Side-chain swaps in a minibinder against antibiotic biosynthesis monooxygenase

The target is antibiotic biosynthesis monooxygenase from Rhodobacterales.

Target sequence: MYSRIFTFCFQSLDAAKIGVGHLSTEIGGAIAQANIASLNILLHKEGKVTMVVRFDSLEDMNRFTQEQSRVLAGIQDVFKLREMTQNTAVSVYVFNREAATTIA

Starting binder sequence: GSTTTTHAVAFSDEDGAAYELEATRIDDPDADVLLALNIRRSPRPGPRPRVVYVDDDGNLREVSRREFVEDMLAEV

The predicted pose of the binder on its target:
Amino acid sequence: MYSRIFTFCFQSLDAAKIGVGHLSTEIGGAIAQANIASLNILLHKEGKVTMVVRFDSLEDMNRFTQEQSRVLAGIQDVFKLREMTQNTAVSVYVFNREAATTIA
Amino acid sequence: GSTTTTHAVAFSDEDGAAYELEATRIDDPDADVLLALNIRRSPRPGPRPRVVYVDDDGNLREVSRREFVEDMLAEV
């Protein structure tokens, strides 16, 4: 499992809320096209947003990085982010608790 | 104490691709995270383009995916 991890530091919590809506629409709308395995968006105190985009393959992650660079740079410019960082990670251990089921 | 509220919903895009969305609000004033959104592909064919969930007052809501995210953000 390969991950791109973004941190967006917005000017305020209210700006971050707008940014989360935008990220949910733009990146969430691209899940099928980009073959994204999962998308997590975390809204923190004081206008910080963390976004984790997970892929099953390195090829999909590299394609996403290339194809989405303009959208993400646009977010930095439009929102006047105080900071934006991105990192790549490879999962060495993954545990997923199955959601509660109707069979209980 | 710490309190969280989770809404788990399913929806489809216009091409019929199905998704599962989980939104968790964290009401603990000491917590660093206020809201978490998790979106993933569902293996099942999608039902509808609209999201149906039960709000904090117990009322059934039928909204778009975008409106659902806005509703969750408004609670923060």
């Amino acid at each position: 499992m390969y991950s791109r991890i973004f941190t967006f530091c917005f000017q305020s919590l209210d700006a971050a809320k707008i940014g989360v809506g935008h990220l949910s629409t733009e990146i969430g709308g691209a899940i099928a096209q980009a073959n994204i395995a999962s998308l997590n968006i975390l809204l923190h105190k004081e206008g910080k947003v963390t976004m984790v985009v997970r892929f099953d393959s390195l090829e999909d992650m590299n394609r996403f990085t290339q194809e989405q660079s303009r959208v993400l740079a646009g977010i930095q410019d439009v929102f006047k982010l105080r900071e934006m960082t991105q990192n790549t990670a490879v999962s060495v251990y993954v545990f997923n608790r199955e959601a509660a089921t109707t069979i209980a | 104490g710490s309190t969280t509220t989770t809404h788990a919903v399913a929806f489809s895009d216009e091409d019929g691709a199905a998704y599962e969305l989980e939104a968790t609000r964290i009401d603990d004033p000491d917590a660093d995270v206020l809201l978490a959104l998790n979106i993933r592909r569902s293996p099942r064919p999608g039902p509808r383009p609209r999201v149906v969930y039960v709000d904090d007052d117990g009322n059934l809501r039928e909204v778009s995916r975008r409106e659902f995210v806005e509703d969750m953000l408004a609670e923060v």

Every structure and binding outcome here is a computational prediction, and none comes from an assay.

What happens to binding when the binder carries L34Q and N38Q? Predicted binding deteriorates, so the starting design remains our template, the best design so far. In the binder's third strand, Leu34 rests against the target's Leu13, His44 and Lys45. Glutamine keeps the backbone hydrogen bond to target Leu43 but packs only against Lys45. Binder Gln38 touches target Asn40 without the hydrogen bond that asparagine makes. Either loss could be responsible.

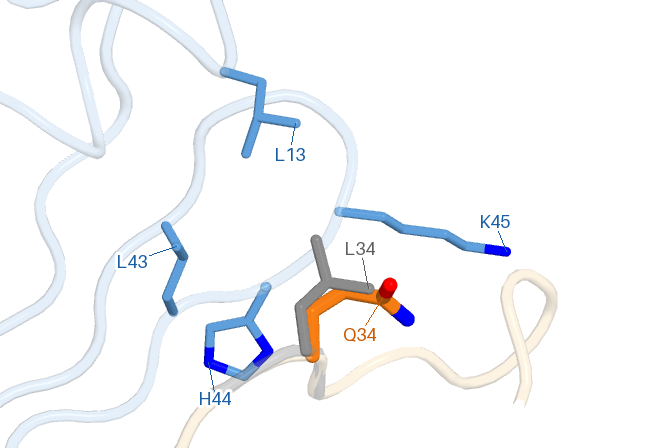
L34Q beside target Leu13, Leu43, His44 and Lys45, with the old side chain gray, the new one orange and target residues blue. These views use one predicted model apiece and draw its polar contacts as dashes; the text counts only contacts that most of the models share.

How would you characterise the impact of H7R and D56E on the bound state? The modelled complex is destabilised. Neither position, in the first strand and a loop, holds a steady target contact before or after. Binder Arg41, Val69 and Val76 lose packing while other contacts appear, so the effect may be indirect.

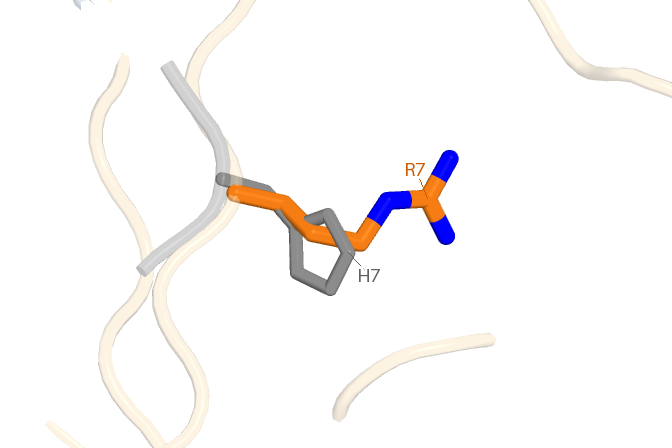
H7R, with no target residue near enough to draw.

Do Y19H, L37K and V76I weaken binding? Yes, the prediction is far worse. In the template, binder Tyr19 lies against target Ile31, binder Leu37 pairs its backbone with target Ile41, and binder Val76 contacts target Lys17. The variant cannot be placed reliably on the target. A charge in the pairing strand is a plausible cause, but the three swaps cannot be separated.

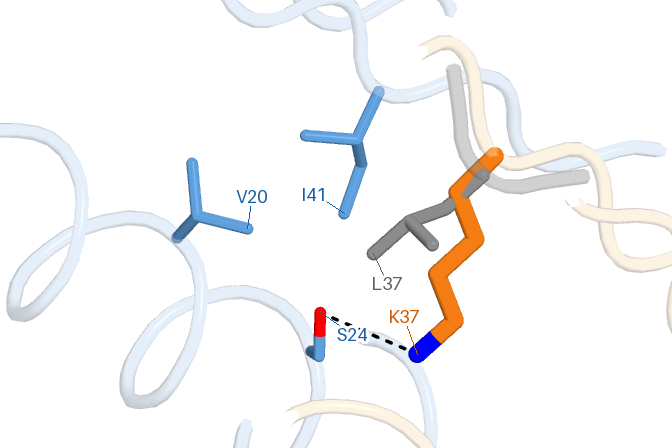
L37K with target Val20, Ser24 and Ile41.

What happens with Y19F alone? Predicted binding stays about level, and the template keeps tyrosine. Both rings reach from the second strand to target Ile31, which suggests that the hydroxyl adds little against this nonpolar side chain.

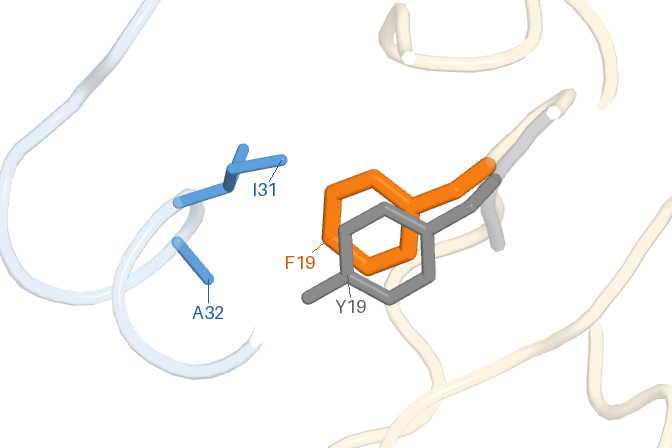
Y19F with target Ile31 and Ala32.

How does L73Y affect the bound state? It is predicted to be greatly destabilised. Leu73, on the binder's helix, nestles against Lys17 and Val20 of a target helix. Tyrosine keeps the first contact and loses the second, perhaps because its ring is too large to settle there.

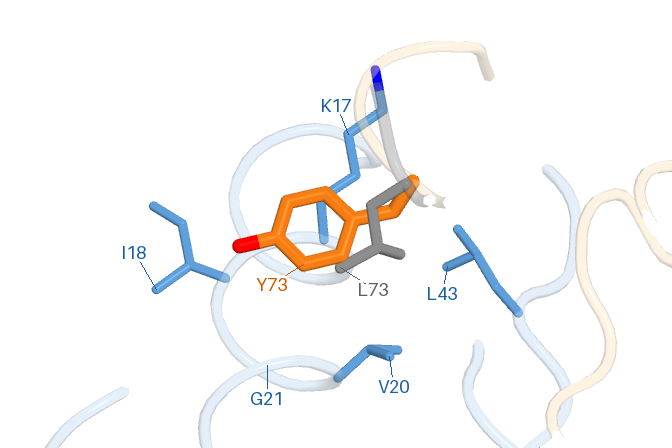
L73Y with target Lys17, Val20, Gly21 and Leu43.

Does L34F weaken binding? Yes, computed binding falls sharply. Phenylalanine retains leucine's contacts with target Leu13, Leu43, His44 and Lys45, so these do not explain the drop. Binder Val76 stops packing against target Lys17, a hint that the extra bulk may disturb the surrounding fit.

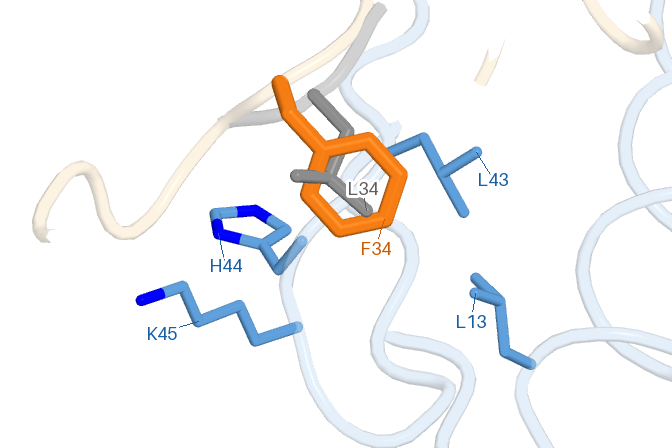
L34F with target Leu13, Leu43, His44 and Lys45.

What happens when the binder carries D32R? Binding is expected to stay level, and the swap is set aside. This loop residue keeps its backbone hydrogen bond to target Lys45, while trading a hydrogen bond to target His44 for a salt bridge to target Glu46. Gain and loss may roughly cancel.

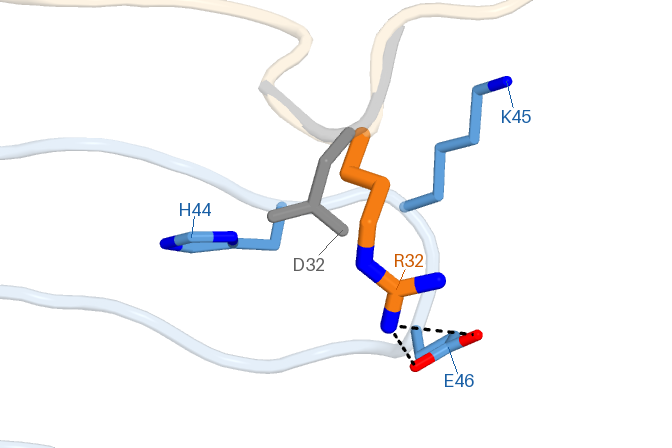
D32R with target His44, Lys45 and Glu46.

How would you judge the impact of A17N with R65F? The modelled bound state is stabilised, and this variant becomes the template. In the binder's second strand, Asn17 reaches target Ala32, where alanine has no steady contact. On the binder's helix, Phe65 settles against target Ser24, which arginine only grazes. Binder Asp32 and Arg41 also gain packing. Closer contact with the target helix may explain the gain, though neither swap can claim it alone.

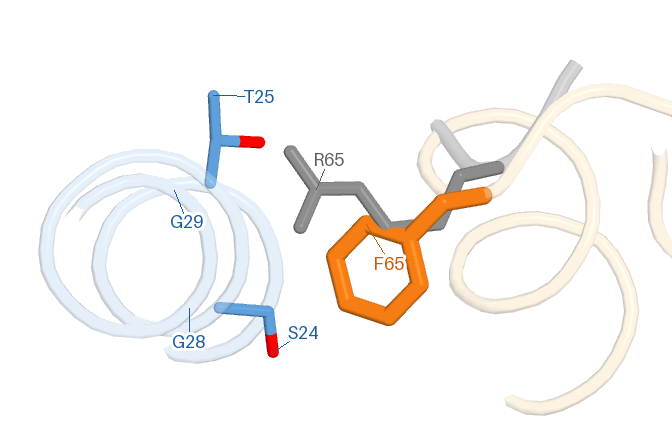
R65F with target Ser24, Thr25, Gly28 and Gly29.

Does R41P weaken binding? No, it strengthens predicted binding and is carried forward. In the third strand, arginine lies against target Ile31 and Ala32, whereas proline meets target Ile31 and Ala37. Its compact ring may suit this nonpolar patch, and it may also steady the backbone.

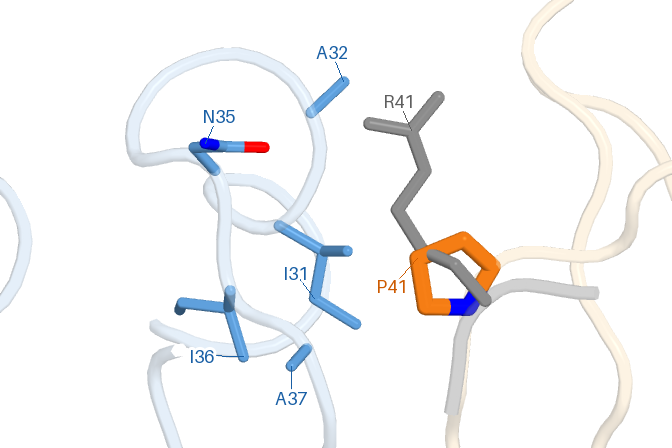
R41P with target Ile31, Ala32, Ile36 and Ala37.

What happens with A18S, N38T and E62R together? Predicted binding improves, and all three enter the template. Binder Asn38 by now only brushes target Leu39 and Asn40, and threonine restores a hydrogen bond to the latter. Threonine also suits strands, so it is a tempting explanation. The other two strand positions make no steady target contact before or after, but could still contribute.

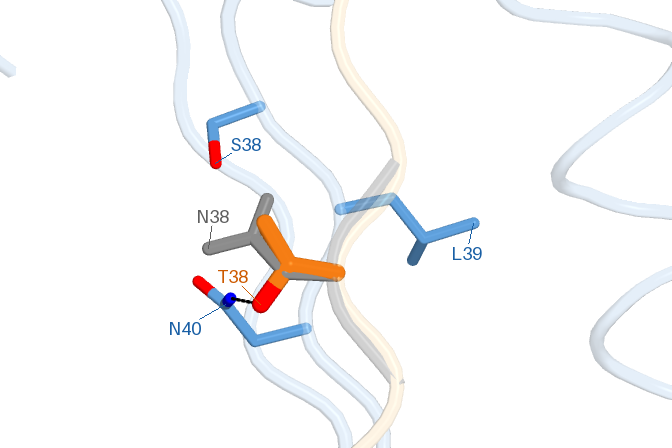
N38T with target Ser38, Leu39 and Asn40.

What does N17I do to the bound state? It is essentially unaltered in the prediction, so asparagine stays. Both side chains touch target Ala32, suggesting that this contact has little preference between polar and nonpolar partners.

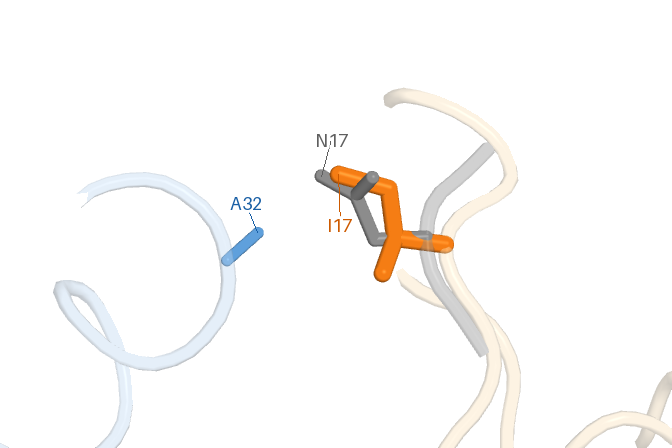
N17I with target Ala32.

Does L73R weaken binding? Yes, it is predicted to do so severely. Leucine fits against target Lys17 and Val20, but the arginine variant has no dependable bound arrangement from which to read contacts. A long, positive side chain could both crowd the site and repel the lysine.

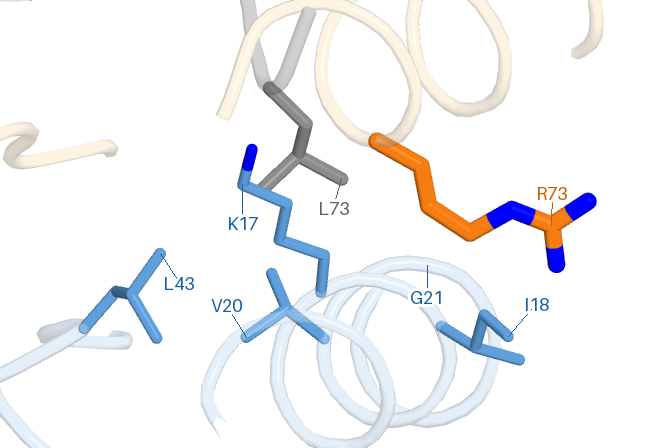
L73R laid onto the earlier design's pose, with target Lys17, Val20, Gly21 and Leu43.

What happens when F65R returns arginine to the binder's helix? Computed binding stays about level, and the template retains phenylalanine. Packing against target Ser24 gives way to glancing contact with target Ser24 and Thr25. The ring therefore seems dispensable here, which points toward A17N as the source of their joint gain without proving it.

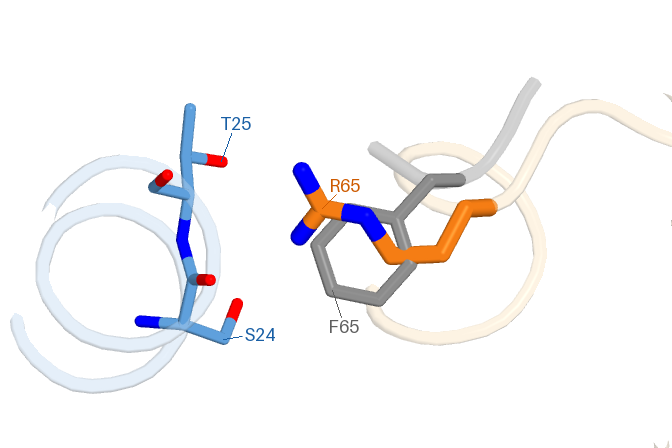
F65R with target Ser24 and Thr25.

How would you characterise the impact of L34E, R44M and L73I? The predicted bound state is destabilised. Binder Glu34, like glutamine earlier, loses packing against target Leu13 and His44. Binder Ile73 preserves the contacts with target Lys17 and Val20, and binder loop position 44 has no steady contact either way. Suspicion falls on the glutamate, although it is not tested alone.

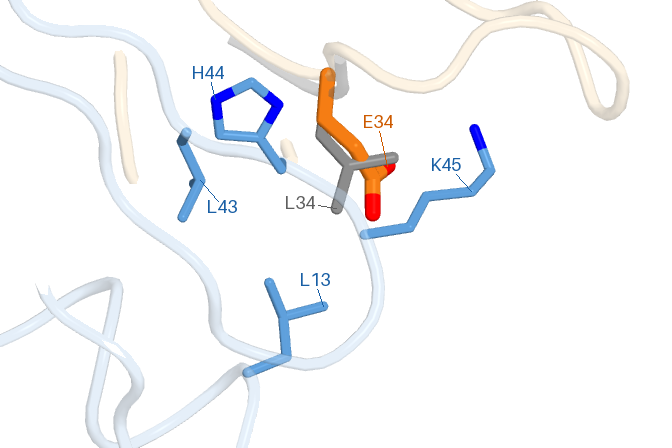
L34E with target Leu13, Leu43, His44 and Lys45.

Do P41R and D71L weaken binding? Yes, in the prediction they do. Both proline and arginine touch target Ile31, and position 71 on the binder's helix has no steady contact with either side chain, so the contacts explain little. The result agrees with the earlier preference for proline, though D71L may share the blame.

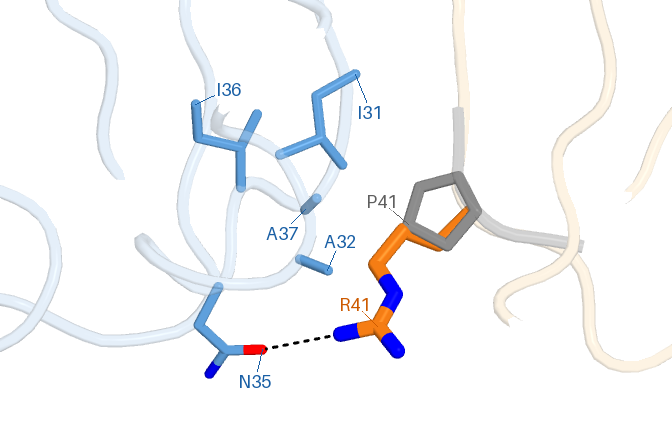
P41R with target Ile31, Ala32, Ile36 and Ala37.

What happens when the binder carries P49N? Predicted binding improves, and the variant becomes the template. Neither residue at this loop position steadily touches the target, and binder Val69 even loses its packing against target Ser24. The contacts do not account for the gain.

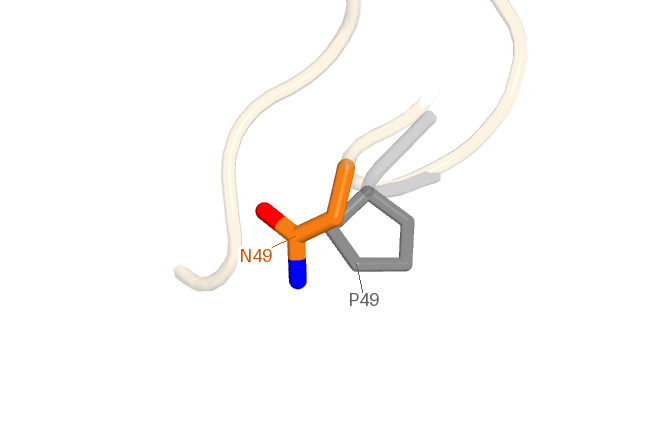
P49N, with no target residue near enough to draw.

How do A31E and L73Q affect the bound state? Its modelled stability is about the same, and neither swap is kept. Binder loop position 31 bonds to target Lys45 through its backbone with either side chain. Binder Gln73 retains packing against target Lys17 and Val20 and adds hydrogen bonds to that lysine. The site apparently accepts a polar residue of roughly leucine's size.

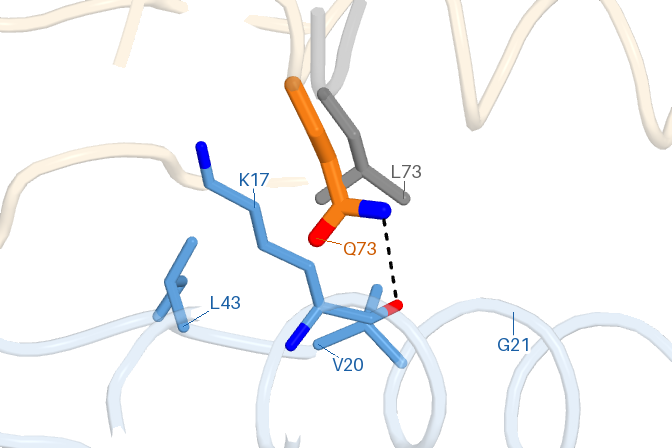
L73Q with target Lys17, Val20, Gly21 and Leu43.

The best design overall carries A17N, A18S, N38T, R41P, P49N, E62R and R65F. It is predicted to bind far better than the starting design, and its interface is modelled with confidence.

Final binder sequence: GSTTTTHAVAFSDEDGNSYELEATRIDDPDADVLLALTIRPSPRPGPRNRVVYVDDDGNLRRVSFREFVEDMLAEV

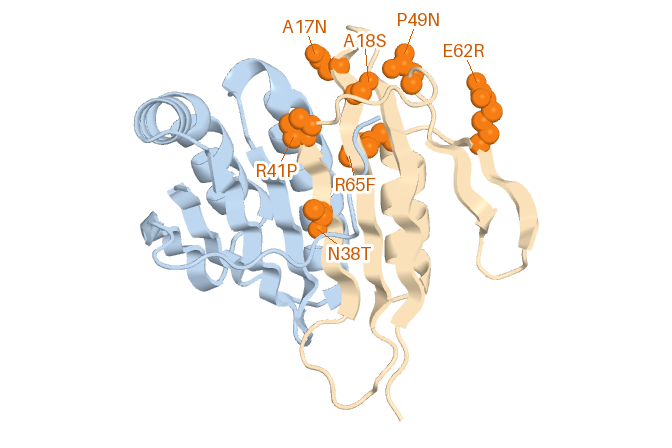
The whole final complex, with the target pale blue, the binder pale orange and side chains that differ from the start as orange spheres.

So what does this target want from a binder? The predictions favour a strand that pairs with its own, with binder Leu34, Leu35, Leu37 and Ile39 making backbone hydrogen bonds to target Leu43, Ile41 and Leu39, while the preceding binder loop holds target Lys45. Along that strand they favour leucine at 34 and proline at 41. Threonine at 38, bonded to target Asn40, belongs to a favoured combination. Against the target's helical face, they accept tyrosine or phenylalanine at binder position 19, asparagine or isoleucine at 17, and a medium-sized, uncharged residue such as leucine or glutamine at 73. Binder positions 32 and 65 both tolerate arginine.

The predictions argue most strongly against phenylalanine at binder position 34 and tyrosine or arginine at 73. Polar replacements at 34 and lysine at 37 also look risky, although these appear only alongside other swaps.